Client: The target is a DUF4139 domain-containing protein from an unclassified Chryseobacterium: MNDKANEKFFSSYQEKTFTYDLIIHNNKKEVITIDIKDQIPLSKDESIKIELLQSDNADVDKEKGFLSWNVKISPSETKKFRVSYKVRYPKDFSLSNLK

The starting nanobody, numbered sequentially, is: EVQLQASGGGLVQAGGSLRLSCAASGRTSSILIMAWFRQAPGKEREFVTAINLVGGSTSYTDSVKGRFTISRDNAKNTVYLEMNSLKPEDTAVYYCATIKNPKDPEQYRESDADYWGQGTQVTVSS

The predicted pose of the binder on its target:
Amino acid sequence: MNDKANEKFFSSYQEKTFTYDLIIHNNKKEVITIDIKDQIPLSKDESIKIELLQSDNADVDKEKGFLSWNVKISPSETKKFRVSYKVRYPKDFSLSNLK
Amino acid sequence: EVQLQASGGGLVQAGGSLRLSCAASGRTSSILIMAWFRQAPGKEREFVTAINLVGGSTSYTDSVKGRFTISRDNAKNTVYLEMNSLKPEDTAVYYCATIKNPKDPEQYRESDADYWGQGTQVTVSS
């Protein structure tokens, strides 16, 4: 009887999707060209799976999770880049341990 | 712009094996997911398998689990589909596709695809 409960506990996973926007505004009176860099977490722990779902045409280092955009921003212009990724993890794992 | 070249189809006896390849070219650094769909005569195109190029997570439709294996070589911008224990019902044109912004990562639909390859015919004789 207790074996079923323990087996169920160890096989239980949760999934959580993180979505955020990188927002950049040019406060200067001239056009700027910048490289924007970001990173999603990737884990070597086999029980933790991470999938990149949206990067708004970033160039992606698929092994390390580095994201980059090279962008030109006009004076007073605001640009937004959306990043979305999903994490599958064991229920007893704290997501605060991801970097 | 992405171009996809699928290859490796052919005629095989039931129980046999084939390996399909899908090579991507063009702006490949923005591709997130590569998938295989298939279309049998008189049927709608259906999802077969996909691999997330970041992290390597895979998904499979139930009818191919344990028989098909998707893998990737990111350096070559190529995915592979190893098809084992083939059955006559696996007969179809197999299409590779890219998916950039999936609405549901557990349910890839034909409408989620951005770019399509031309397809490669797989025929399994009984």
């Amino acid at each position: 009887m207790n074996d079923k409960a323990n087996e169920k506990f160890f096989s239980s996973y949760q999934e959580k999707t993180f979505t955020y926007d990188l927002i950049i505004h040019n406060n200067k009176k001239e056009v700027i060209t910048i490289d924007i860099k970001d990173q999603i977490p990737l884990s070597k722990d086999e029980s933790i799976k991470i999938e990149l779902l949206q990067s708004d045409n970033a160039d992606v280092d698929k092994e390390k999770g580095f994201l980059s955009w090279n962008v030109k921003i006009s004076p007073s212009e605001t640009k937004k880049f959306r990043v979305s990724y999903k994490v599958r993890y064991p229920k007893d794992f704290s997501l605060s341990n991801l970097k | 712009e992405v171009q996809l070249q699928a290859s490796g189809g052919g005629l095989v006896q039931a129980g046999g094996s084939l390996r399909l390849s899908c090579a991507a070219s063009g702006r490949t650094s923005s591709i997130l997911i590569m998938a295989w769909f298939r279309q049998a005569p008189g049927k709608e195109r259906e999802f077969v398998t996909a691999i997330n190029l970041v992290g390597g997570s895979t998904s499979y439709t139930d009818s191919v689990k344990g028989r098909f294996t998707i893998s990737r070589d990111n350096a070559k911008n190529t995915v592979y589909l190893e098809m084992n224990s083939l059955k006559p019902e696996d007969t179809a044109v197999y299409y590779c596709a890219t998916i950039k912004n999936p609405k549901d990562p557990e349910q890839y639909r034909e409408s989620d695809a951005d770019y399509w390859g031309q397809g490669t015919q797989v025929t399994v004789s009984s």

Consultant: All structures and outcomes here are computed predictions, unchecked by experiment.

Client: Suppose I swap the binder's asparagine 101 to glutamate. In CDR3, it only grazes target Leu53 and Gln54. What happens to binding?

Consultant: Predicted binding increases, and this becomes the parent sequence. Glu101 has no steady contact here, so any benefit may be indirect: binder Arg27 and Asn52 gain hydrogen bonds to target Asn57 and Glu51, respectively.

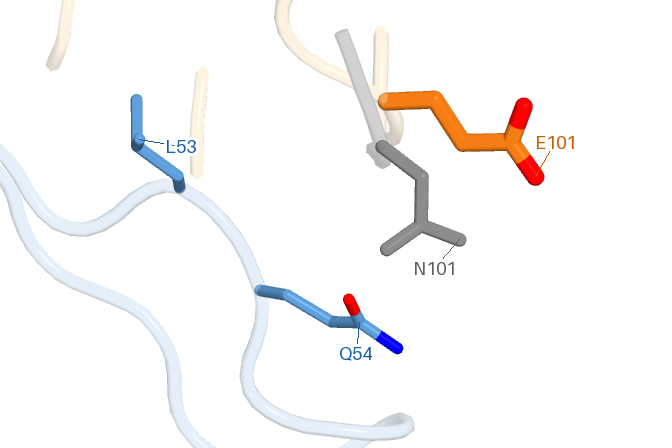
Asparagine 101 to glutamate, with the old side chain gray, the new one orange, and target Leu53 and Gln54 blue. Each close-up shows one of several predicted models, with close polar atoms joined by dashes; the discussion ignores those that don't recur across predictions.

Client: Binder Pro105, also in CDR3, has no lasting target contact. Does proline 105 to lysine weaken the interaction?

Consultant: No, the modelled interaction tightens, so we keep it. The lysine makes no steady contact either, but binder Asp104 gains a salt bridge with target Lys86, and binder Glu106 no longer sits near the like-charged target Glu51. Removing proline may let the loop settle differently.

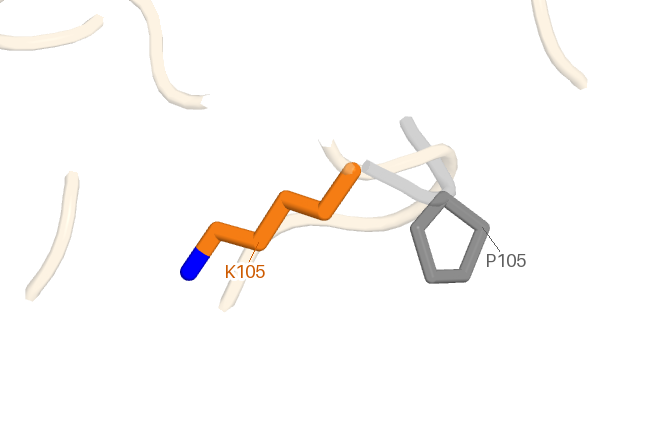
Proline 105 to lysine, with no target residue close enough to draw.

Client: In CDR1, binder Ser29 rests against and hydrogen-bonds to target Asp59, while its backbone bonds to Val60 and Lys62. How does serine 29 to asparagine affect the bound state?

Consultant: The predicted bound state is essentially unaltered, and the parent sequence stands. Asparagine keeps the packing and backbone bonds but loses the Asp59 hydrogen bond, perhaps offset by a new one from binder Glu101 to target Ser55.

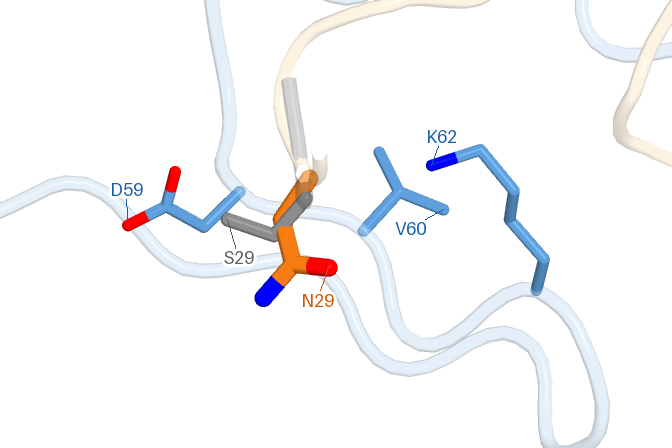
Serine 29 to asparagine, beside target Asp59, Val60 and Lys62.

Client: Binder Gly55 in CDR2 just brushes target Ile50. What happens to binding with glycine 55 to leucine?

Consultant: Predicted binding drops sharply, and the mutant cannot be placed reliably on the target. The loop may lack room for a side chain, or need a backbone shape that glycine adopts easily.

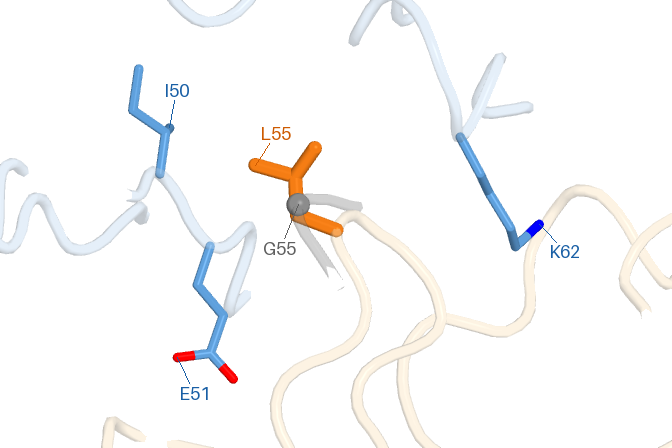
Glycine 55 to leucine, near target Ile50, Glu51 and Lys62.

Client: Does pairing serine 29 to asparagine with isoleucine 33 to alanine weaken the interaction? Binder Ser29 holds target Asp59, Val60 and Lys62, while Ile33, also in CDR1, has no steady contact.

Consultant: No, it is predicted to tighten, and both swaps enter the parent sequence. Ala33 makes no steady contact, but binder Ser30 now meets target Asn57, and binder Lys103 forms a backbone-to-backbone hydrogen bond with target Leu53. Since Asn29 alone is neutral, the smaller residue 33 may help the loops settle, though possibly only alongside Asn29.

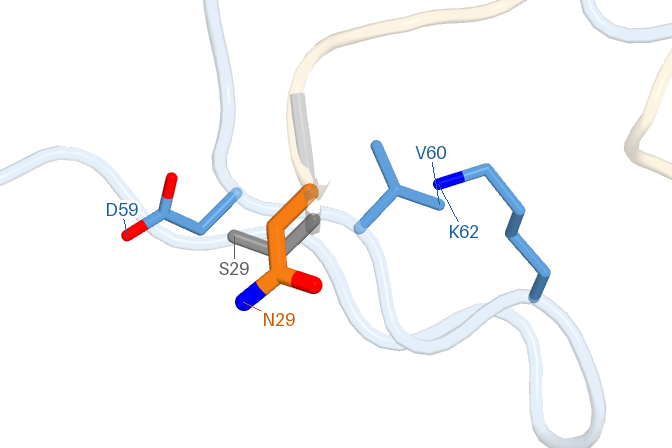
Serine 29 to asparagine in the double mutant, beside target Asp59, Val60 and Lys62.

Client: Binder Asp104 forms that salt bridge with target Lys86. How would you characterise the impact of aspartate 104 to tyrosine?

Consultant: The modelled bound state is strongly destabilised. Tyrosine finds no steady partner, and hydrogen bonds gained by binder Asn52 and Ser57 to target Glu51 don't compensate. Losing the charge pair probably contributes.

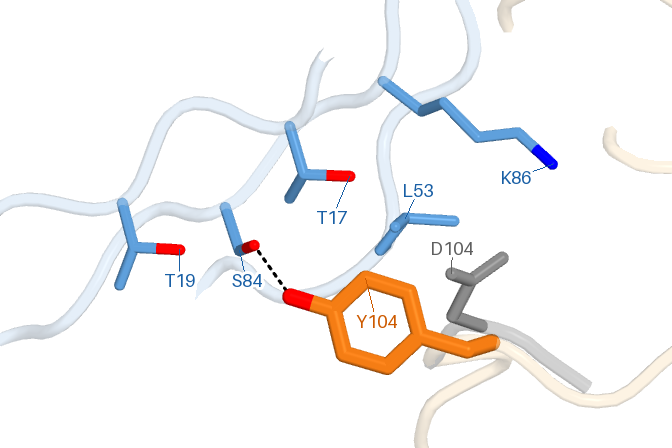
Aspartate 104 to tyrosine, with target residues including Thr17, Leu53 and Lys86.

Client: Binder Leu32 in CDR1 nestles against target Leu52 and Gln54. If I introduce leucine 32 to tyrosine, what happens?

Consultant: Expected binding falls steeply, and no dependable pose emerges. A rigid aromatic ring may be too bulky for the space leucine fills.

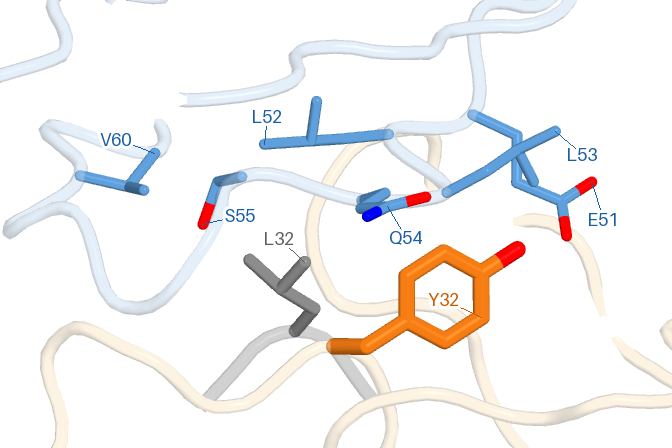
Leucine 32 to tyrosine, laid onto the earlier design's pose near target Leu52, Gln54 and Val60.

Client: Does leucine 32 to asparagine, at that same contact with target Leu52 and Gln54, weaken the interaction?

Consultant: Yes, the prediction is weaker. Asparagine hydrogen-bonds to target Ser55 but gives up leucine's packing, and binder Val54 and Asn74 lose their packing against target Lys62. A polar bond seems a poor substitute for a hydrophobic fit here.

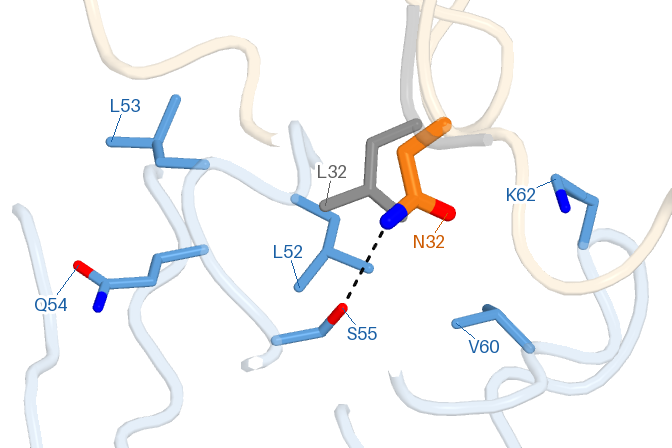
Leucine 32 to asparagine, near target Leu52, Gln54 and Ser55.

Client: Back at binder Asp104, the partner of target Lys86, what does aspartate 104 to phenylalanine do to the bound state?

Consultant: It is destabilised in the prediction. The ring lies against target Leu53, which may explain why it costs less than tyrosine. Both aromatics forfeit the salt bridge, suggesting that the charge is worth more.

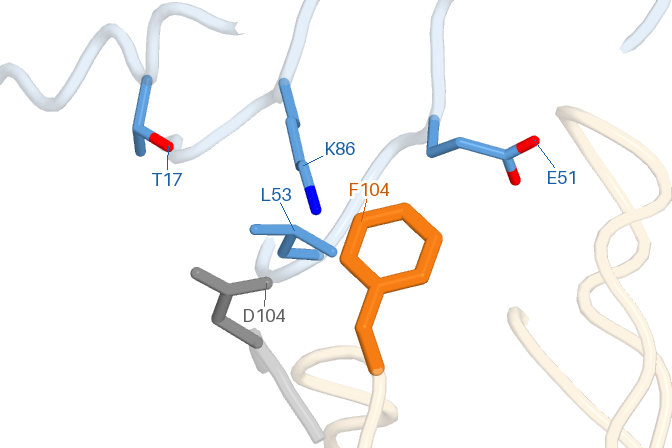
Aspartate 104 to phenylalanine, near target Glu51, Leu53 and Lys86.

Client: Binder Pro102 in CDR3 leans on target Leu53. What happens to binding with proline 102 to glutamate?

Consultant: Predicted binding decreases. Glu102 takes over the backbone bond to target Leu53 from binder Lys103, but proline's packing is gone, and binder Asp104 comes near the like-charged target Glu51. Proline probably supplies both a nonpolar surface and a useful loop shape.

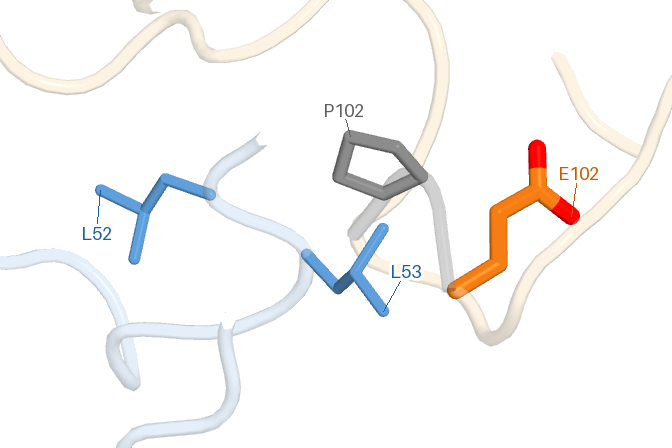
Proline 102 to glutamate, beside target Leu52 and Leu53.

Client: Binder Lys103 bonds to target Leu53, backbone to backbone. Does lysine 103 to glycine weaken the interaction?

Consultant: No, the computed interaction tightens, and this is the new parent sequence. The backbone bond survives, and binder Glu101 gains a hydrogen bond to the backbone of target Ser55. The lysine side chain appears dispensable, and glycine may let CDR3 fit more comfortably.

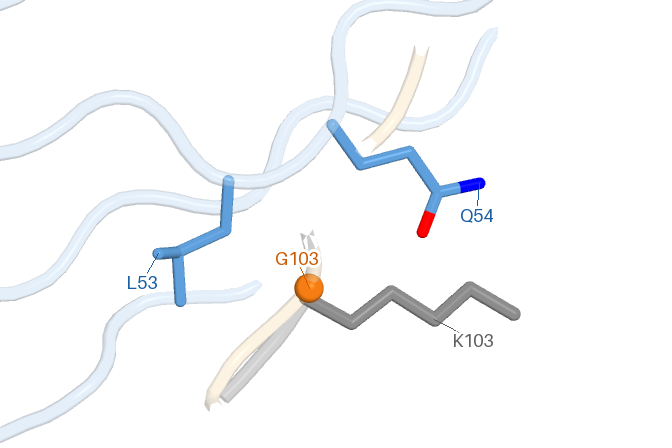
Lysine 103 to glycine, beside target Leu53 and Gln54.

Client: Binder Glu101 now touches target Gln54 and hydrogen-bonds to the backbone of Ser55, Asp56 and Asn57, despite Asp56's like charge. How does reverting glutamate 101 to asparagine affect the bound state?

Consultant: The predicted bound state is destabilised. Asparagine only skims target Leu53 and Gln54, and a salt bridge between binder Arg27 and target Asp59 doesn't make up the loss. Glutamate's longer reach and carboxylate probably suit the backbone NH groups of that target loop.

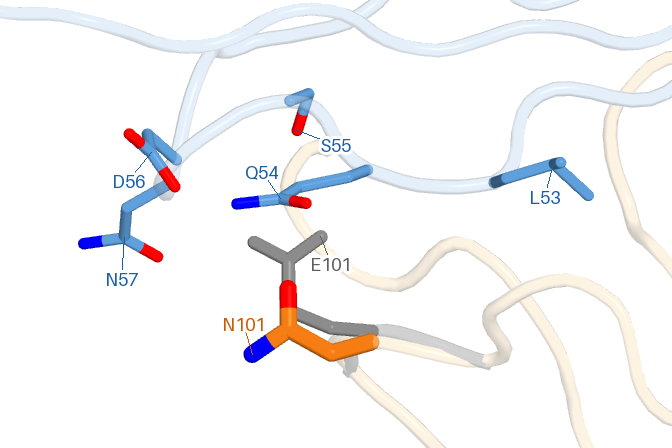
Glutamate 101 to asparagine, alongside target Leu53 through Asn57.

Client: Suppose I introduce glycine 55 to threonine, where the binder lightly touches target Ile50. What happens to binding?

Consultant: Predicted binding decreases greatly, with no trustworthy pose. Threonine is smaller and more polar than leucine, so the trouble seems to go beyond a large greasy group.

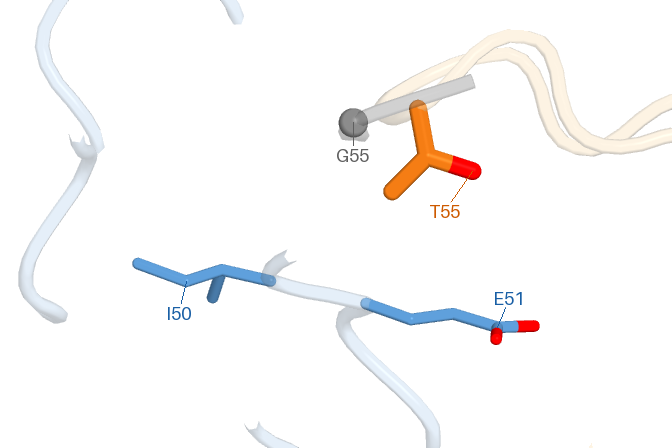
Glycine 55 to threonine, near target Ile50 and Glu51.

Client: Binder Asn52 in CDR2 sits against target Glu51 and hydrogen-bonds to the backbone of target Leu52. Does asparagine 52 to glycine weaken the interaction?

Consultant: No, the modelled interaction is essentially unaffected, and the parent sequence stays. Glycine has little contact itself, but the backbones of binder Val54, Gly55 and Gly56 now hydrogen-bond to target Glu51, plausibly replacing what is lost.

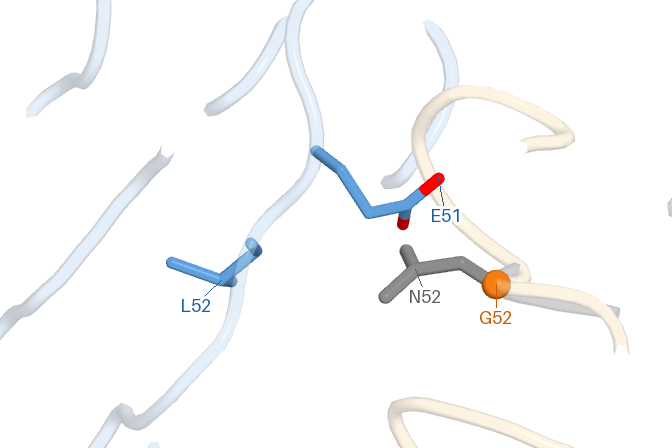
Asparagine 52 to glycine, beside target Glu51 and Leu52.

Client: Binder Ser57, also in CDR2, touches and hydrogen-bonds to target Glu51. How would you characterise serine 57 to threonine?

Consultant: The predicted bound state is about the same, so the swap isn't carried forward. Threonine keeps the packing without the hydrogen bond, suggesting that this bond contributes little.

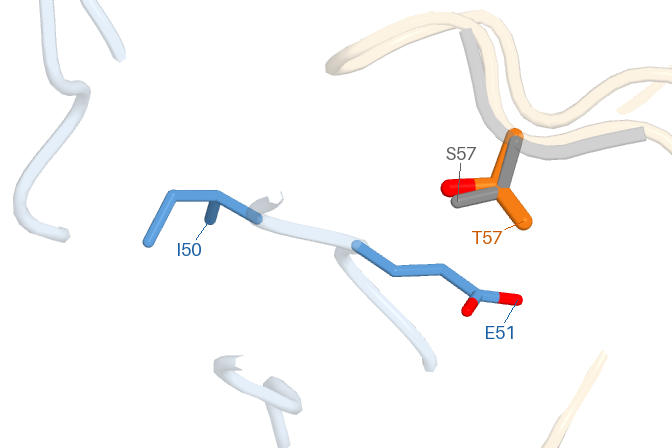
Serine 57 to threonine, near target Ile50 and Glu51.

Client: What happens with glycine 55 to alanine, at the binder's glancing contact with target Ile50?

Consultant: Expected binding falls a long way. Alanine meets target Glu51, but binder Ser30, Ser57 and Asn74 lose their packing against target Asn57, Glu51 and Lys62, respectively. With even a methyl group this costly, tight space or a glycine-specific turn looks likely.

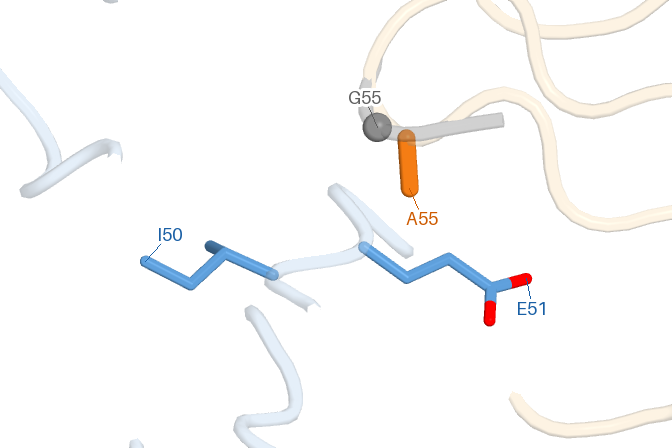
Glycine 55 to alanine, near target Ile50 and Glu51.

Client: In the current parent sequence, Asn29 touches and hydrogen-bonds to target Asp59, with backbone bonds to Val60 and Lys62. Does asparagine 29 to isoleucine weaken the interaction?

Consultant: Yes, severely in the prediction, which leaves the pose uncertain. Serine and asparagine are both small and polar. A branched hydrocarbon cannot hydrogen-bond to the aspartate and may disturb the backbone pairing.

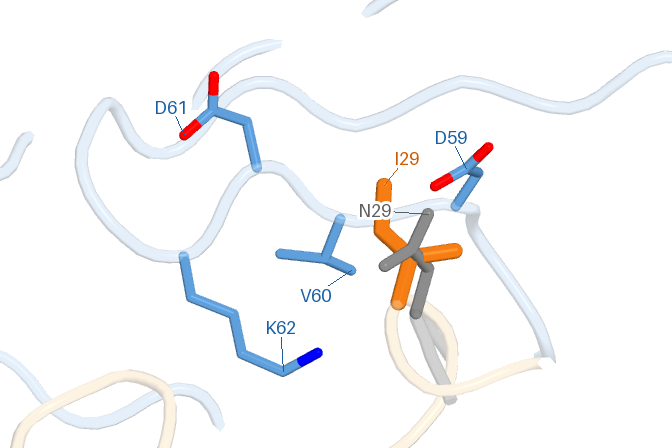
Asparagine 29 to isoleucine, laid onto the earlier design's pose beside target Asp59 through Lys62.

Client: How does leucine 32 to methionine affect the bound state, given the binder leucine's fit against target Leu52 and Gln54?

Consultant: The modelled bound state is destabilised. Methionine touches target Leu52 through Ser55, yet binder Ser30 and Ser57 lose their packing against target Asn57 and Glu51. Leucine's compact shape seems to matter more than a wider reach.

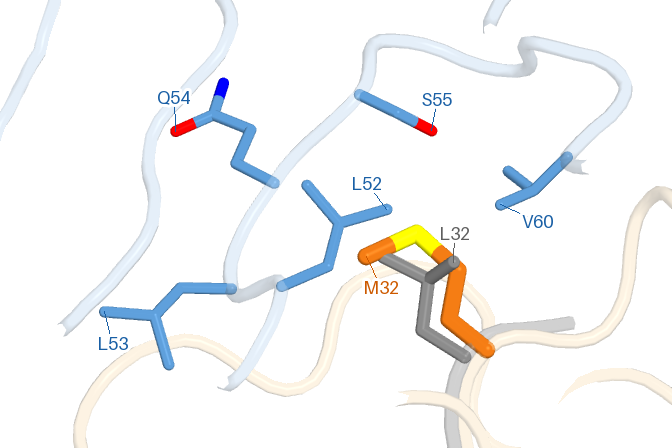
Leucine 32 to methionine, near target Leu52 through Ser55 and Val60.

Client: Which design comes out best overall?

Consultant: The one carrying serine 29 to asparagine, isoleucine 33 to alanine, asparagine 101 to glutamate, lysine 103 to glycine and proline 105 to lysine. Its predicted binding is far better than the starting design's, with a confidently modelled interface: EVQLQASGGGLVQAGGSLRLSCAASGRTNSILAMAWFRQAPGKEREFVTAINLVGGSTSYTDSVKGRFTISRDNAKNTVYLEMNSLKPEDTAVYYCATIKEPGDKEQYRESDADYWGQGTQVTVSS

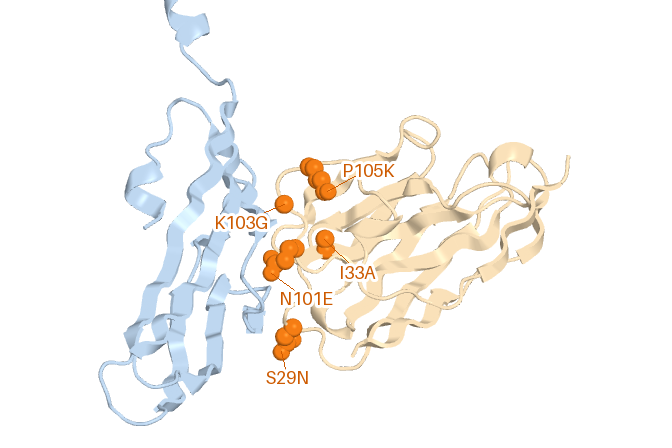
The final complex, with the target pale blue, the binder pale orange and side chains that differ from the start as orange spheres.

Client: So what does this target want from a binder?

Consultant: The predictions favor gripping the target's strands and loops from Glu51 to Glu63, often backbone to backbone. In CDR1, they favor serine or asparagine at 29, against target Asp59 and Val60, and leucine at 32, against target Leu52 and Gln54. Alanine at 33 is favored alongside Asn29.

In CDR2, they favor glycine at 55, while 52 tolerates glycine and 57 threonine. Binder Leu53, Val54 and framework Asn74 surround target Lys62, though no swap tests them.

In CDR3, they favor glutamate at 101 for the backbone of target Ser55 to Asn57, proline at 102 and glycine at 103 along target Leu53, aspartate at 104 for target Lys86, and lysine over proline at 105.

They argue against even a small side chain at binder position 55, isoleucine at 29, larger or polar replacements at 32, glutamate at 102 and aromatics at 104.